Researcher: The target is a HigA2-like helix-turn-helix domain-containing protein from Cyanobacteriota.

Target sequence: MTQEPVFEESSGNVFADLGLEDASELFMRGKIGIQVLRLLSQRNLKQREISELLGIPQPEVSHLMKGEFQRFSEGKLLIFLKRLDTEINLHLRPRHASGQSAETVISL

Starting antibody Fv, numbered sequentially along each chain: VH: QVQLVQSGAEVKKPGASVKVSCKAFGYTFTSYVMHWVRQAPGQGLEWVGWIYAKRGSTNYAQKFQGRVTMTRDTSISTAYMELSRLRSDDTAVYYCARGGLNRLTMDIWGQGTMVTVSS VL: DIQMTQSPSSVSASVGDRVTIACRASESISFFLNWYQQRPGKAPQLLIYAADLLHSGVPSRFSGSGSGTDFTLTINSLQPEDFATYYCQQSNDELFTFGGGTKLEIK

Structure prediction before any mutation:
């Protein structure tokens, strides 16, 4: 009784491609975004350097550093983690998993 | 300037309902969830739930399932929490708080609304 | 639900002291832990998020540490305005929970 997510290249929304609800999408985007901020804080970079590292304009860096993660797709936030030399492991469990519904594990 | 302004204190009898409002200023209301947290006199903080202002979707702590209803009116940037079948142990200050970092923090808090339930 | 246990429930200290406050989760919450300060008669205020990141405007005498199940809040060189109640809160799952609080009182 395993639900495999369907991945389509037509969507930049990883959570929609995995069939997650809007509320779960918002929550997981927040967790990914916070990890991006943590890793950036460890590097003590100026906004111009963050812009070059992440491949986004400085205005977008400003939005990211304010925690406005809704301005970035989930796929984009995952790309930021990759550019921060972060190994990404996505673990999916059926919604019937005992004691933990809709579990997603991100190993960093 | 970002702030949250709540409705005034309420006194209710057991069995009644109360509806507390929380008006948002200085930010895009629909971009955030609104958390509700309560604090009984002399006690700690207790999370009640949240509402996503954009879609109206909600998530409630299990303790409040069936008694709490959270709504919002996006035209006036206002969130509401209604608690029904009140009992004396529902006496508390009820706070709204903006969900920062895609709801993972409570970064802006209202001033609180005292709800007193007494016979 | 993930249970959050704070210790001590209260602590007395003097201005200038260094104080640590502990928070333990009933299961791993990685680094998804926030700290709040509540001064008497006021709403709580966010201090720290993601275990060790200071919220905007928070003085550098505040610091957080820990991951997994064990976390601490440290206040270096206590100031008069720091006498308040401190709460931890997990944001690892969708059903948020607070610790019981730690009241920091003037000695």
């Amino acid at each position: 009784m395993t639900q495999e997510p369907v991945f389509e290249e037509s969507s930049g929304n990883v959570f929609a491609d995995l069939g997650l609800e809007d509320a779960s999408e918002l929550f997981m985007r927040g967790k990914i975004g916070i990890q991006v901020l943590r890793l950036l804080s460890q590097r003590n970079l100026k906004q111009r350097e963050i812009s070059e590292l992440l491949g986004i304009p400085q205005p977008e860096v400003s939005h990211l550093m304010k925690g406005e993660f809704q301005r970035f797709s989930e796929g984009k936030l995952l790309i930021f983690l990759k550019r921060l030399d972060t190994e990404i492991n996505l673990h999916l469990r059926p919604r019937h998993a005992s004691g933990q519904s809709a579990e997603t594990v991100i190993s960093l | 300037q970002v702030q949250l302004v709540q409705s005034g204190a309420e006194v209710k009898k057991p069995g009644a309902s109360v509806k507390v409002s929380c008006k948002a200023f200085g930010y895009t209301f629909t971009s955030y969830v609104m958390h509700w947290v309560r604090q009984a006199p002399g006690q700690g903080l207790e999370w009640v739930g949240w509402i996503y202002a954009k879609r109206g979707s909600t998530n409630y702590a299990q303790k409040f399932q069936g008694r709490v209803t959270m709504t919002r009116d996006t035209s006036i940037s206002t969130a509401y929490m209604e608690l029904s079948r009140l009992r004396s142990d529902d006496t508390a200050v009820y706070y709204c708080a903006r969900g920062g970092l895609n709801r993972l923090t409570m970064d802006i808090w209202g001033q609180g609304t005292m709800v007193t339930v007494s016979s | 639900d993930i249970q959050m246990t704070q210790s001590p429930s209260s602590v007395s200290a003097s201005v200038g002291d260094r104080v640590t406050i502990a928070c333990r989760a009933s299961e791993s919450i990685s680094f998804f832990l926030n700290w709040y300060q509540q001064r008497p008669g006021k709403a709580p205020q966010l201090l720290i998020y993601a275990a060790d990141l200071l919220h905007s405007g928070v003085p550098s005498r505040f610091s957080g540490s820990g991951s997994g199940t064990d976390f601490t809040l440290t206040i270096n060189s206590l100031q008069p305005e720091d006498f308040a109640t401190y709460y931890c809160q997990q944001s690892n799952d969708e059903l948020f929970t607070f610790g019981g609080g730690t009241k920091l009182e003037i000695k």

All structures and outcomes here are model predictions, untested by experiment.

Does the binder bind the target better with VH p.Leu101Gln?

Modeller: No, it is predicted to bind worse. In CDR-H3, VH Leu101 rests against target Ile34, Gly67 and Phe69. Glutamine loses Ile34, and neighbouring VH Asn102 loses its hydrogen bond to the target's Leu26 backbone. A polar amide probably suits this greasy patch poorly. The starting design remains the parent sequence.

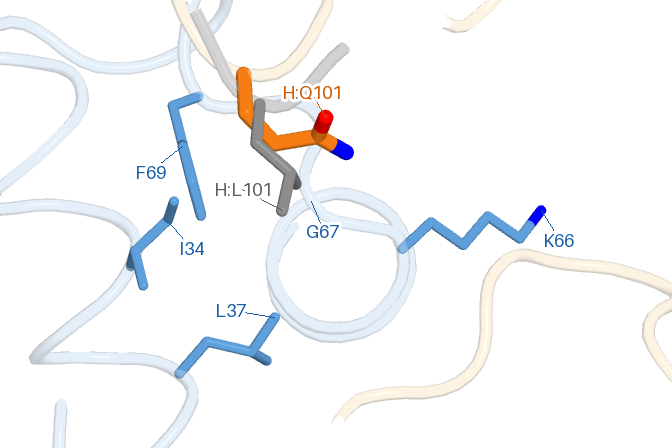
VH p.Leu101Gln, with the old side chain gray, the new one orange, and target residues including Ile34, Gly67 and Phe69 blue. Throughout, dashed lines are the polar contacts of just the one model drawn; some don't hold up in repeat predictions, and the text doesn't count them.

Researcher: Tell me if VL p.Asp52Gln compromises binding.

Modeller: No, predicted binding is intact. Aspartate and glutamine both only graze target Arg38 from CDR-L2, which may explain why losing the charge matters little. VL Ala50 slips off target Arg38 and VL Phe96 off target Phe27, without evident cost. The swap is not carried forward.

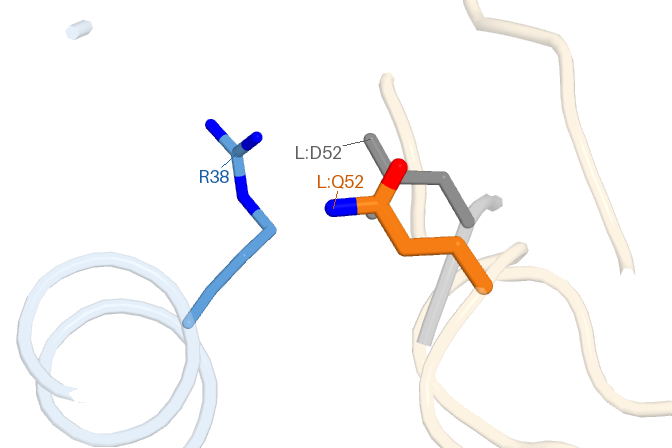
VL p.Asp52Gln beside target Arg38.

Researcher: Does VL p.Asp93Ser weaken or strengthen the binder's grip?

Modeller: Neither, the modelled grip is essentially unchanged. Either side chain at this CDR-L3 position merely brushes target Phe27, so it seems to contribute little. The parent sequence stays.

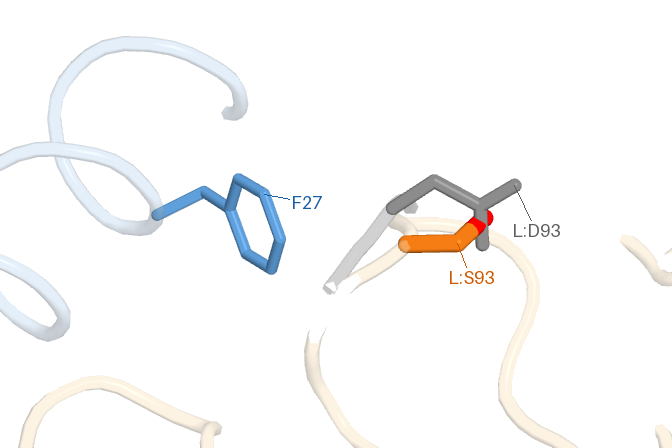
VL p.Asp93Ser beside target Phe27.

Researcher: VH p.Leu101Asn: keep or toss, binding-wise?

Modeller: Toss; predicted binding worsens. Asparagine still meets target Ile34 and Phe69 but loses leucine's contact with Gly67. Together with the glutamine trial, this suggests that the patch prefers a hydrophobic partner.

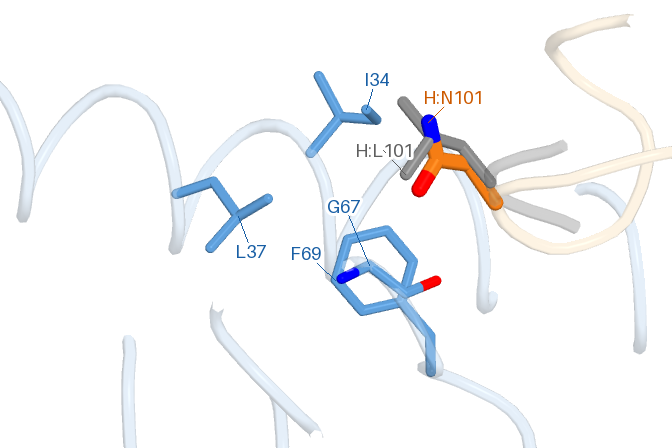
VH p.Leu101Asn among target Ile34, Leu37, Gly67 and Phe69.

Researcher: What would you expect from VH p.Arg55Ser + VH p.Asn102Gly?

Modeller: Expect stronger binding, probably. In CDR-H2, VH Arg55 forms a salt bridge with target Asp22, which serine hardly reaches. VH Asn102 lies against target Leu26 and Gly30 and hydrogen-bonds to the Leu26 backbone, whereas glycine only skims that surface. These losses don't explain the gain. Smaller residues may let the loops settle more comfortably, but neither swap can be credited alone. Both enter the parent sequence.

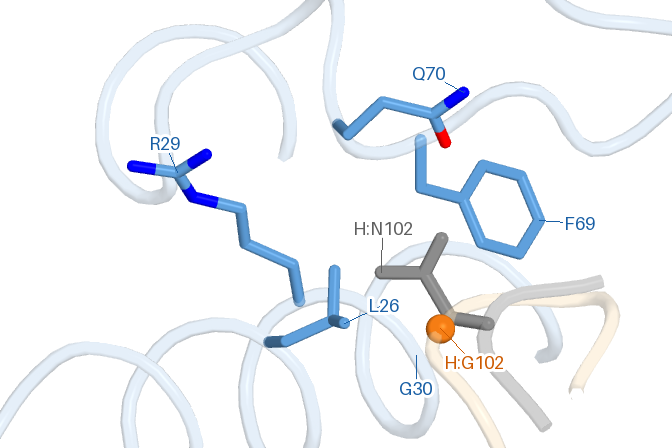
VH p.Asn102Gly near target Leu26, Gly30 and Phe69.

Researcher: Does VL p.Ala50Val + VL p.Asn92Ser + VL p.Glu94Gln make the association less stable?

Modeller: Yes, it is predicted to become far less stable. In the parent sequence, VL Ala50 of CDR-L2 sits against target Arg38. From CDR-L3, VL Asn92 hydrogen-bonds to target Lys31 and VL Glu94 leans on target Phe27. The variant cannot be placed reliably on the target, so there are no new contacts to interpret or to single out a swap. All are dropped.

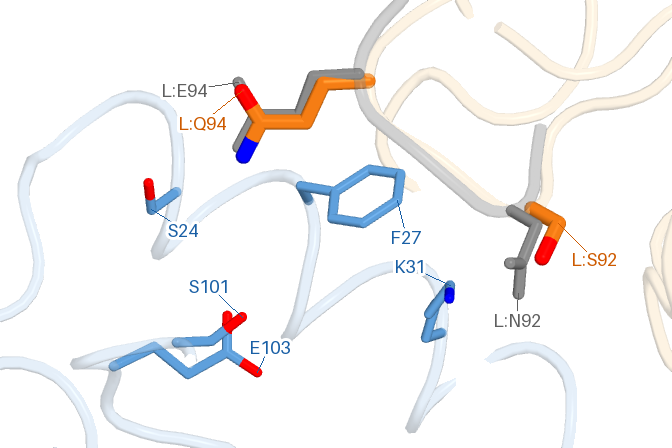
VL p.Asn92Ser + VL p.Glu94Gln with target Ser24, Phe27 and Lys31.

Researcher: Does the binder bind better with VH p.Arg103Gly?

Modeller: Yes, it is predicted to bind better. In CDR-H3, VH Arg103 lies against target Phe27 and hydrogen-bonds to the target's Ala23 backbone. Glycine keeps only a faint touch on Phe27, and VH Leu104 also leaves that ring, but VH Val33 and VH Trp50 now meet it. Removing the long side chain plausibly lets the ring nestle against these hydrophobic residues. The swap joins the parent sequence.

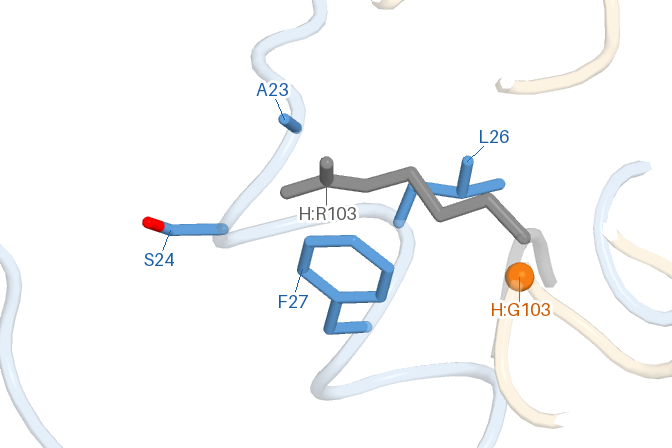
VH p.Arg103Gly near target Ala23, Ser24, Leu26 and Phe27.

Researcher: Tell me if VL p.Phe32Trp + VL p.Asn92Asp compromises binding.

Modeller: No, computed binding is about the same. In CDR-L1, tryptophan keeps phenylalanine's contact with target Lys31 and adds target Ile34, which VL Tyr49 now meets too. VL Asp92 retains the backbone hydrogen bond with target Lys31 and adds a salt bridge. The extra contacts bring no clear benefit, perhaps because stripping water from charged groups offsets their attraction. Neither swap is kept.

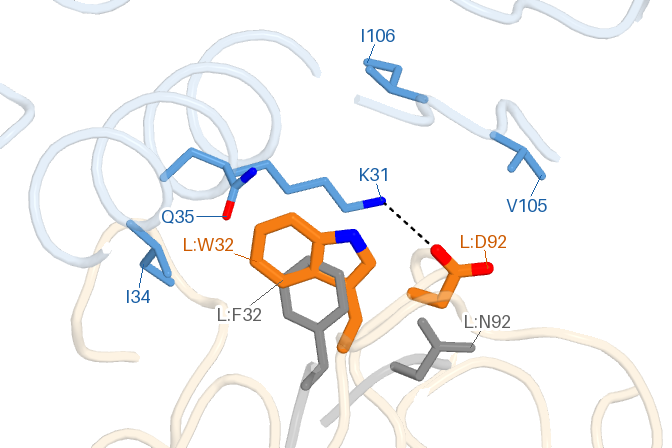
VL p.Phe32Trp + VL p.Asn92Asp near target Lys31, Ile34 and Gln35.

Researcher: Does VH p.Ser55Arg + VH p.Leu101Pro + VH p.Gly102Ala weaken or strengthen the grip?

Modeller: It weakens the predicted grip greatly. VH Arg55 restores the salt bridge to target Asp22, proline meets the same target residues as leucine, and alanine firms up glycine's light touch on target Phe69. VH Leu104 also regains target Phe27. The contacts don't account for the loss. Proline's constrained backbone may strain CDR-H3, though this trial doesn't isolate it. The parent sequence stands.

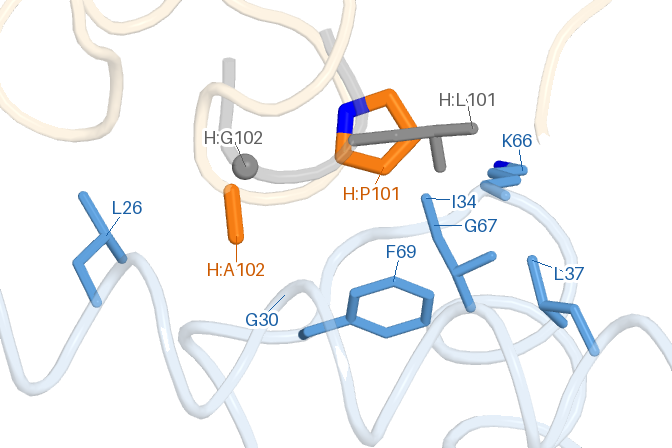
VH p.Leu101Pro + VH p.Gly102Ala among target Leu26, Ile34, Gly67 and Phe69.

Researcher: VH p.Val33Leu + VH p.Tyr52Gln + VH p.Ser57Arg: keep or toss?

Modeller: Toss; modelled binding worsens. In CDR-H1, leucine keeps valine's contact with target Phe27 and adds Leu26. In CDR-H2, VH Tyr52 covers target Asp22, Ala23 and Leu26, while glutamine holds only Ala23, hydrogen-bonding to its backbone. VH Arg57 forms a salt bridge with target Glu21, where serine just grazed Asp22. Losing the broad aromatic face may outweigh these gains, but the swaps' effects can't be separated.

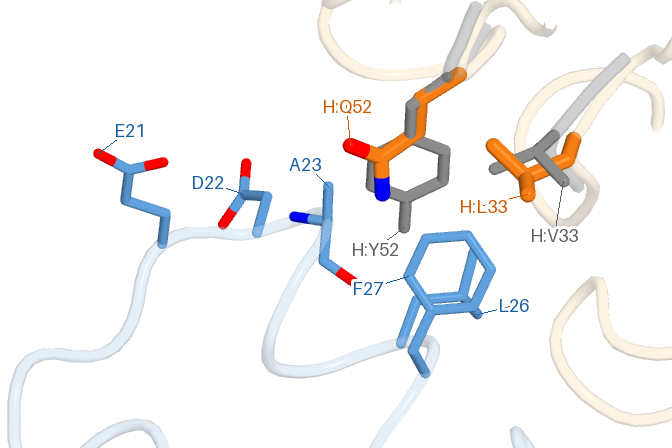
VH p.Tyr52Gln + VH p.Val33Leu near target Asp22, Ala23, Leu26 and Phe27.

Researcher: What would you expect if VH p.Gly102Ser were applied?

Modeller: Expect roughly unchanged binding. Serine settles against target Leu26, which glycine only skims, and VH Leu104 regains target Phe27. There appears to be room for a small side chain here, with little to gain from this one. The parent sequence keeps glycine.

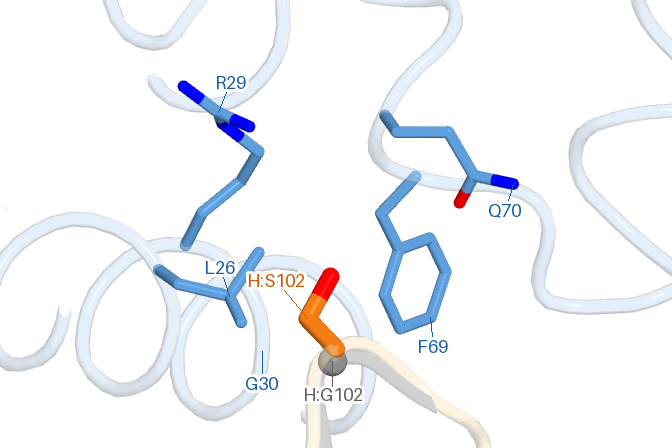
VH p.Gly102Ser near target Leu26, Gly30 and Phe69.

Researcher: Does VH p.Tyr52Gly + VL p.Phe31Asn make the association less stable?

Modeller: Yes, the predicted association is less stable. Glycine loses tyrosine's contact with target Leu26 and scarcely reaches Asp22 and Ala23. In CDR-L1, VL Phe31 spans target Ile34, Gln35 and Arg38; asparagine keeps Arg38 and hydrogen-bonds to Gln35 but loses Ile34. Elsewhere, VH Tyr32 gains target Gln70, VH Val33 shifts from target Phe27 to Ala23, and VL Leu53 leaves target Arg38. Lost aromatic packing, at either site or both, is the likely cause. Neither swap is kept.

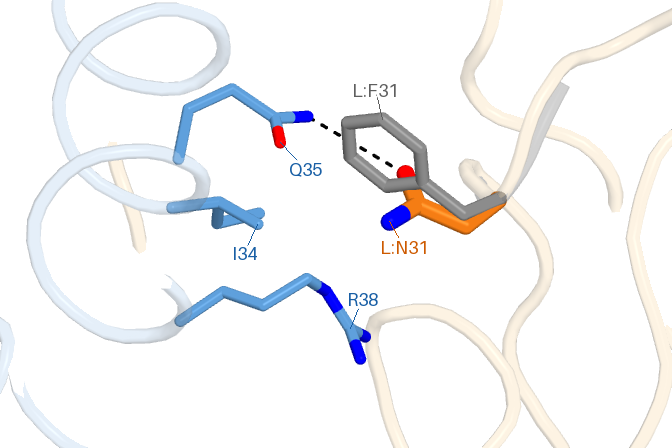
VL p.Phe31Asn beside target Ile34, Gln35 and Arg38.

Researcher: Does the binder bind better with VH p.Leu101Phe + VH p.Gly102Ala + VL p.Asp52Arg?

Modeller: Yes, predicted binding is better. VH Phe101 keeps target Gly67 and Phe69 and trades Ile34 for Leu37 and Lys66. VH Ala102 rests on target Leu26 and Phe69, which glycine only brushed. VL Asp52 has no steady contact, whereas arginine lies along target Arg38 and hydrogen-bonds to its backbone and to target Ser41, which may offset bringing like charges together. VH Tyr32 also hydrogen-bonds to target Gln70, and VH Leu104 regains target Phe27. Fuller hydrophobic packing and new hydrogen bonds could both contribute, and the swaps enter the parent sequence as a group.

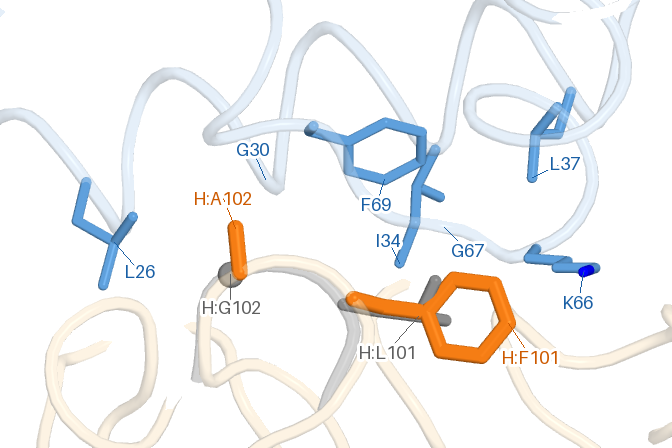
VH p.Leu101Phe + VH p.Gly102Ala among target Leu26, Leu37, Lys66, Gly67 and Phe69.

Researcher: Tell me if VH p.Phe101Trp compromises binding.

Modeller: No, modelled binding is intact. Tryptophan keeps target Lys66, Gly67 and Phe69 while exchanging Leu37 for Ile34. The patch seems to accept either aromatic side chain without rewarding extra bulk. Phenylalanine stays.

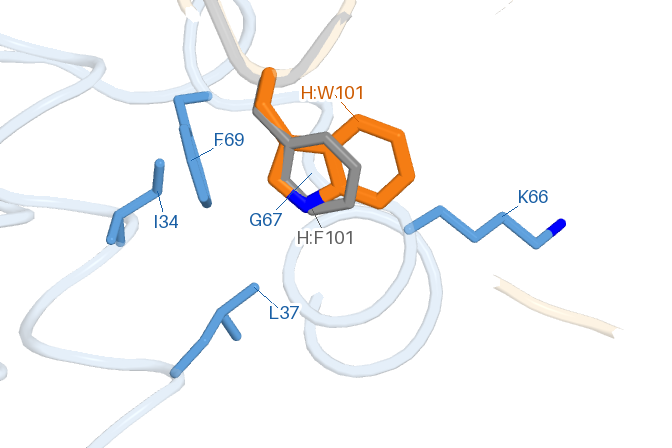
VH p.Phe101Trp among target Ile34, Leu37, Lys66, Gly67 and Phe69.

Researcher: Does VH p.Tyr32Arg + VL p.Phe31Asp weaken or strengthen the grip?

Modeller: It weakens the computed grip. In CDR-H1, arginine loses tyrosine's hydrogen bond to target Gln70. VL Asp31 forms a salt bridge with target Arg38 but gives up phenylalanine's packing across target Ile34, Gln35, Arg38 and Leu108. VL Ala50 also lets go of target Arg38, and VL Arg52 loses its bond to that residue's backbone, although VH Phe101 gains target Ile34. A charge pair seems a poor substitute for this network, but either swap could contribute. Both are dropped.

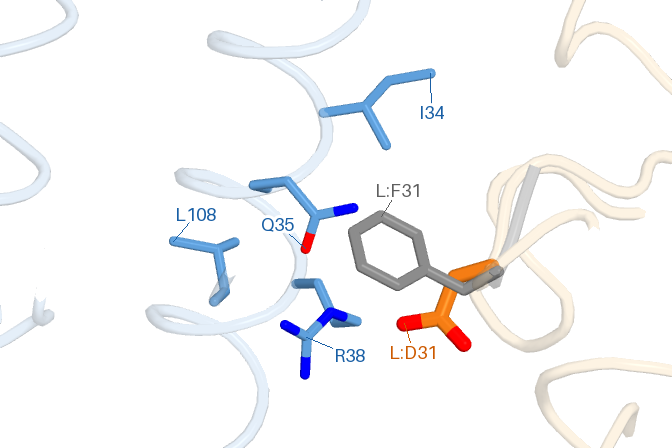
VL p.Phe31Asp near target Ile34, Gln35, Arg38 and Leu108.

Researcher: VH p.Tyr32Leu + VH p.Tyr52Asn + VL p.Phe96Leu: keep or toss?

Modeller: Toss; predicted binding worsens sharply. VH Leu32 cannot make tyrosine's hydrogen bond to target Gln70. VH Asn52 hydrogen-bonds to target Asp22 instead of covering Asp22, Ala23 and Leu26. In CDR-L3, VL Leu96 still meets target Phe27, which gains VL Ser91 but loses VH Val33. New contacts from VH Phe101 and VL Tyr49 to target Ile34 don't rescue the design. Removing several aromatic rings probably loosens the fit, though each swap's share is unknown.

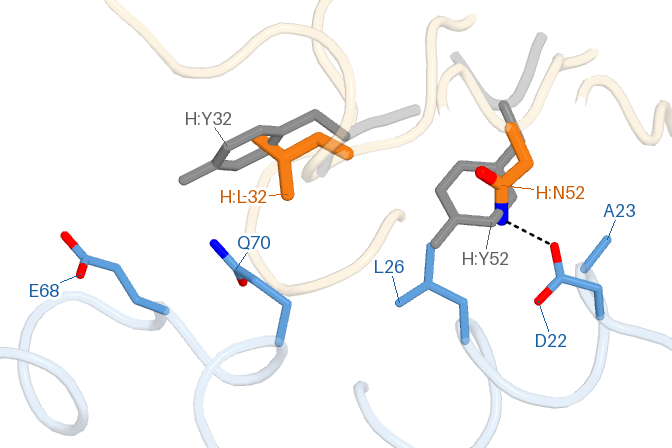
VH p.Tyr52Asn + VH p.Tyr32Leu near target Asp22, Ala23, Leu26 and Gln70.

Researcher: Which design comes out best overall?

Modeller: The one carrying VH p.Arg55Ser + VH p.Leu101Phe + VH p.Asn102Ala + VH p.Arg103Gly + VL p.Asp52Arg. It is predicted to bind far better than the start, with a confidently modelled interface.

Final sequence: VH: QVQLVQSGAEVKKPGASVKVSCKAFGYTFTSYVMHWVRQAPGQGLEWVGWIYAKSGSTNYAQKFQGRVTMTRDTSISTAYMELSRLRSDDTAVYYCARGGFAGLTMDIWGQGTMVTVSS VL: DIQMTQSPSSVSASVGDRVTIACRASESISFFLNWYQQRPGKAPQLLIYAARLLHSGVPSRFSGSGSGTDFTLTINSLQPEDFATYYCQQSNDELFTFGGGTKLEIK

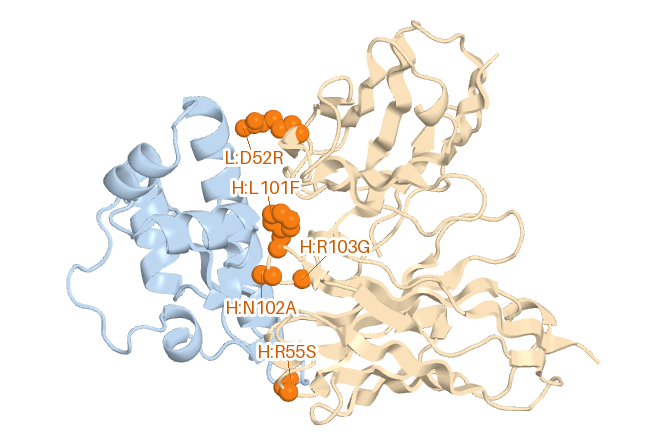
The whole final complex, with the target pale blue, the binder pale orange and side chains that differ from the start as orange spheres.

Researcher: What does this target want from a binder?

Modeller: The predictions favor broad hydrophobic coverage of its helices. VH position 101 suits a large nonpolar side chain against target Gly67 and Phe69, with phenylalanine and tryptophan about equal. They favor small residues next to it: glycine, serine or alanine at VH 102, and glycine at VH 103. Target Phe27 is then surrounded by VH Val33, VH Trp50, VH Leu104, VL Glu94 and VL Phe96.

They also favor keeping aromatic rings at VH Tyr52, over target Asp22, Ala23 and Leu26, and at VL Phe31, over target Ile34, Gln35 and Arg38. Every trial replacing either fares worse, though always alongside other swaps. Hydrogen bonds complete the modelled interface, including VH Tyr32 to target Gln70, VL Asn92 to target Lys31, and VL Arg52 to target Ser41 and the Arg38 backbone.

The predictions argue against polar amides and probably proline at VH 101, against arginine at VH 103, and against trading aromatic packing for charge pairs. No trial that adds a salt bridge improves predicted binding.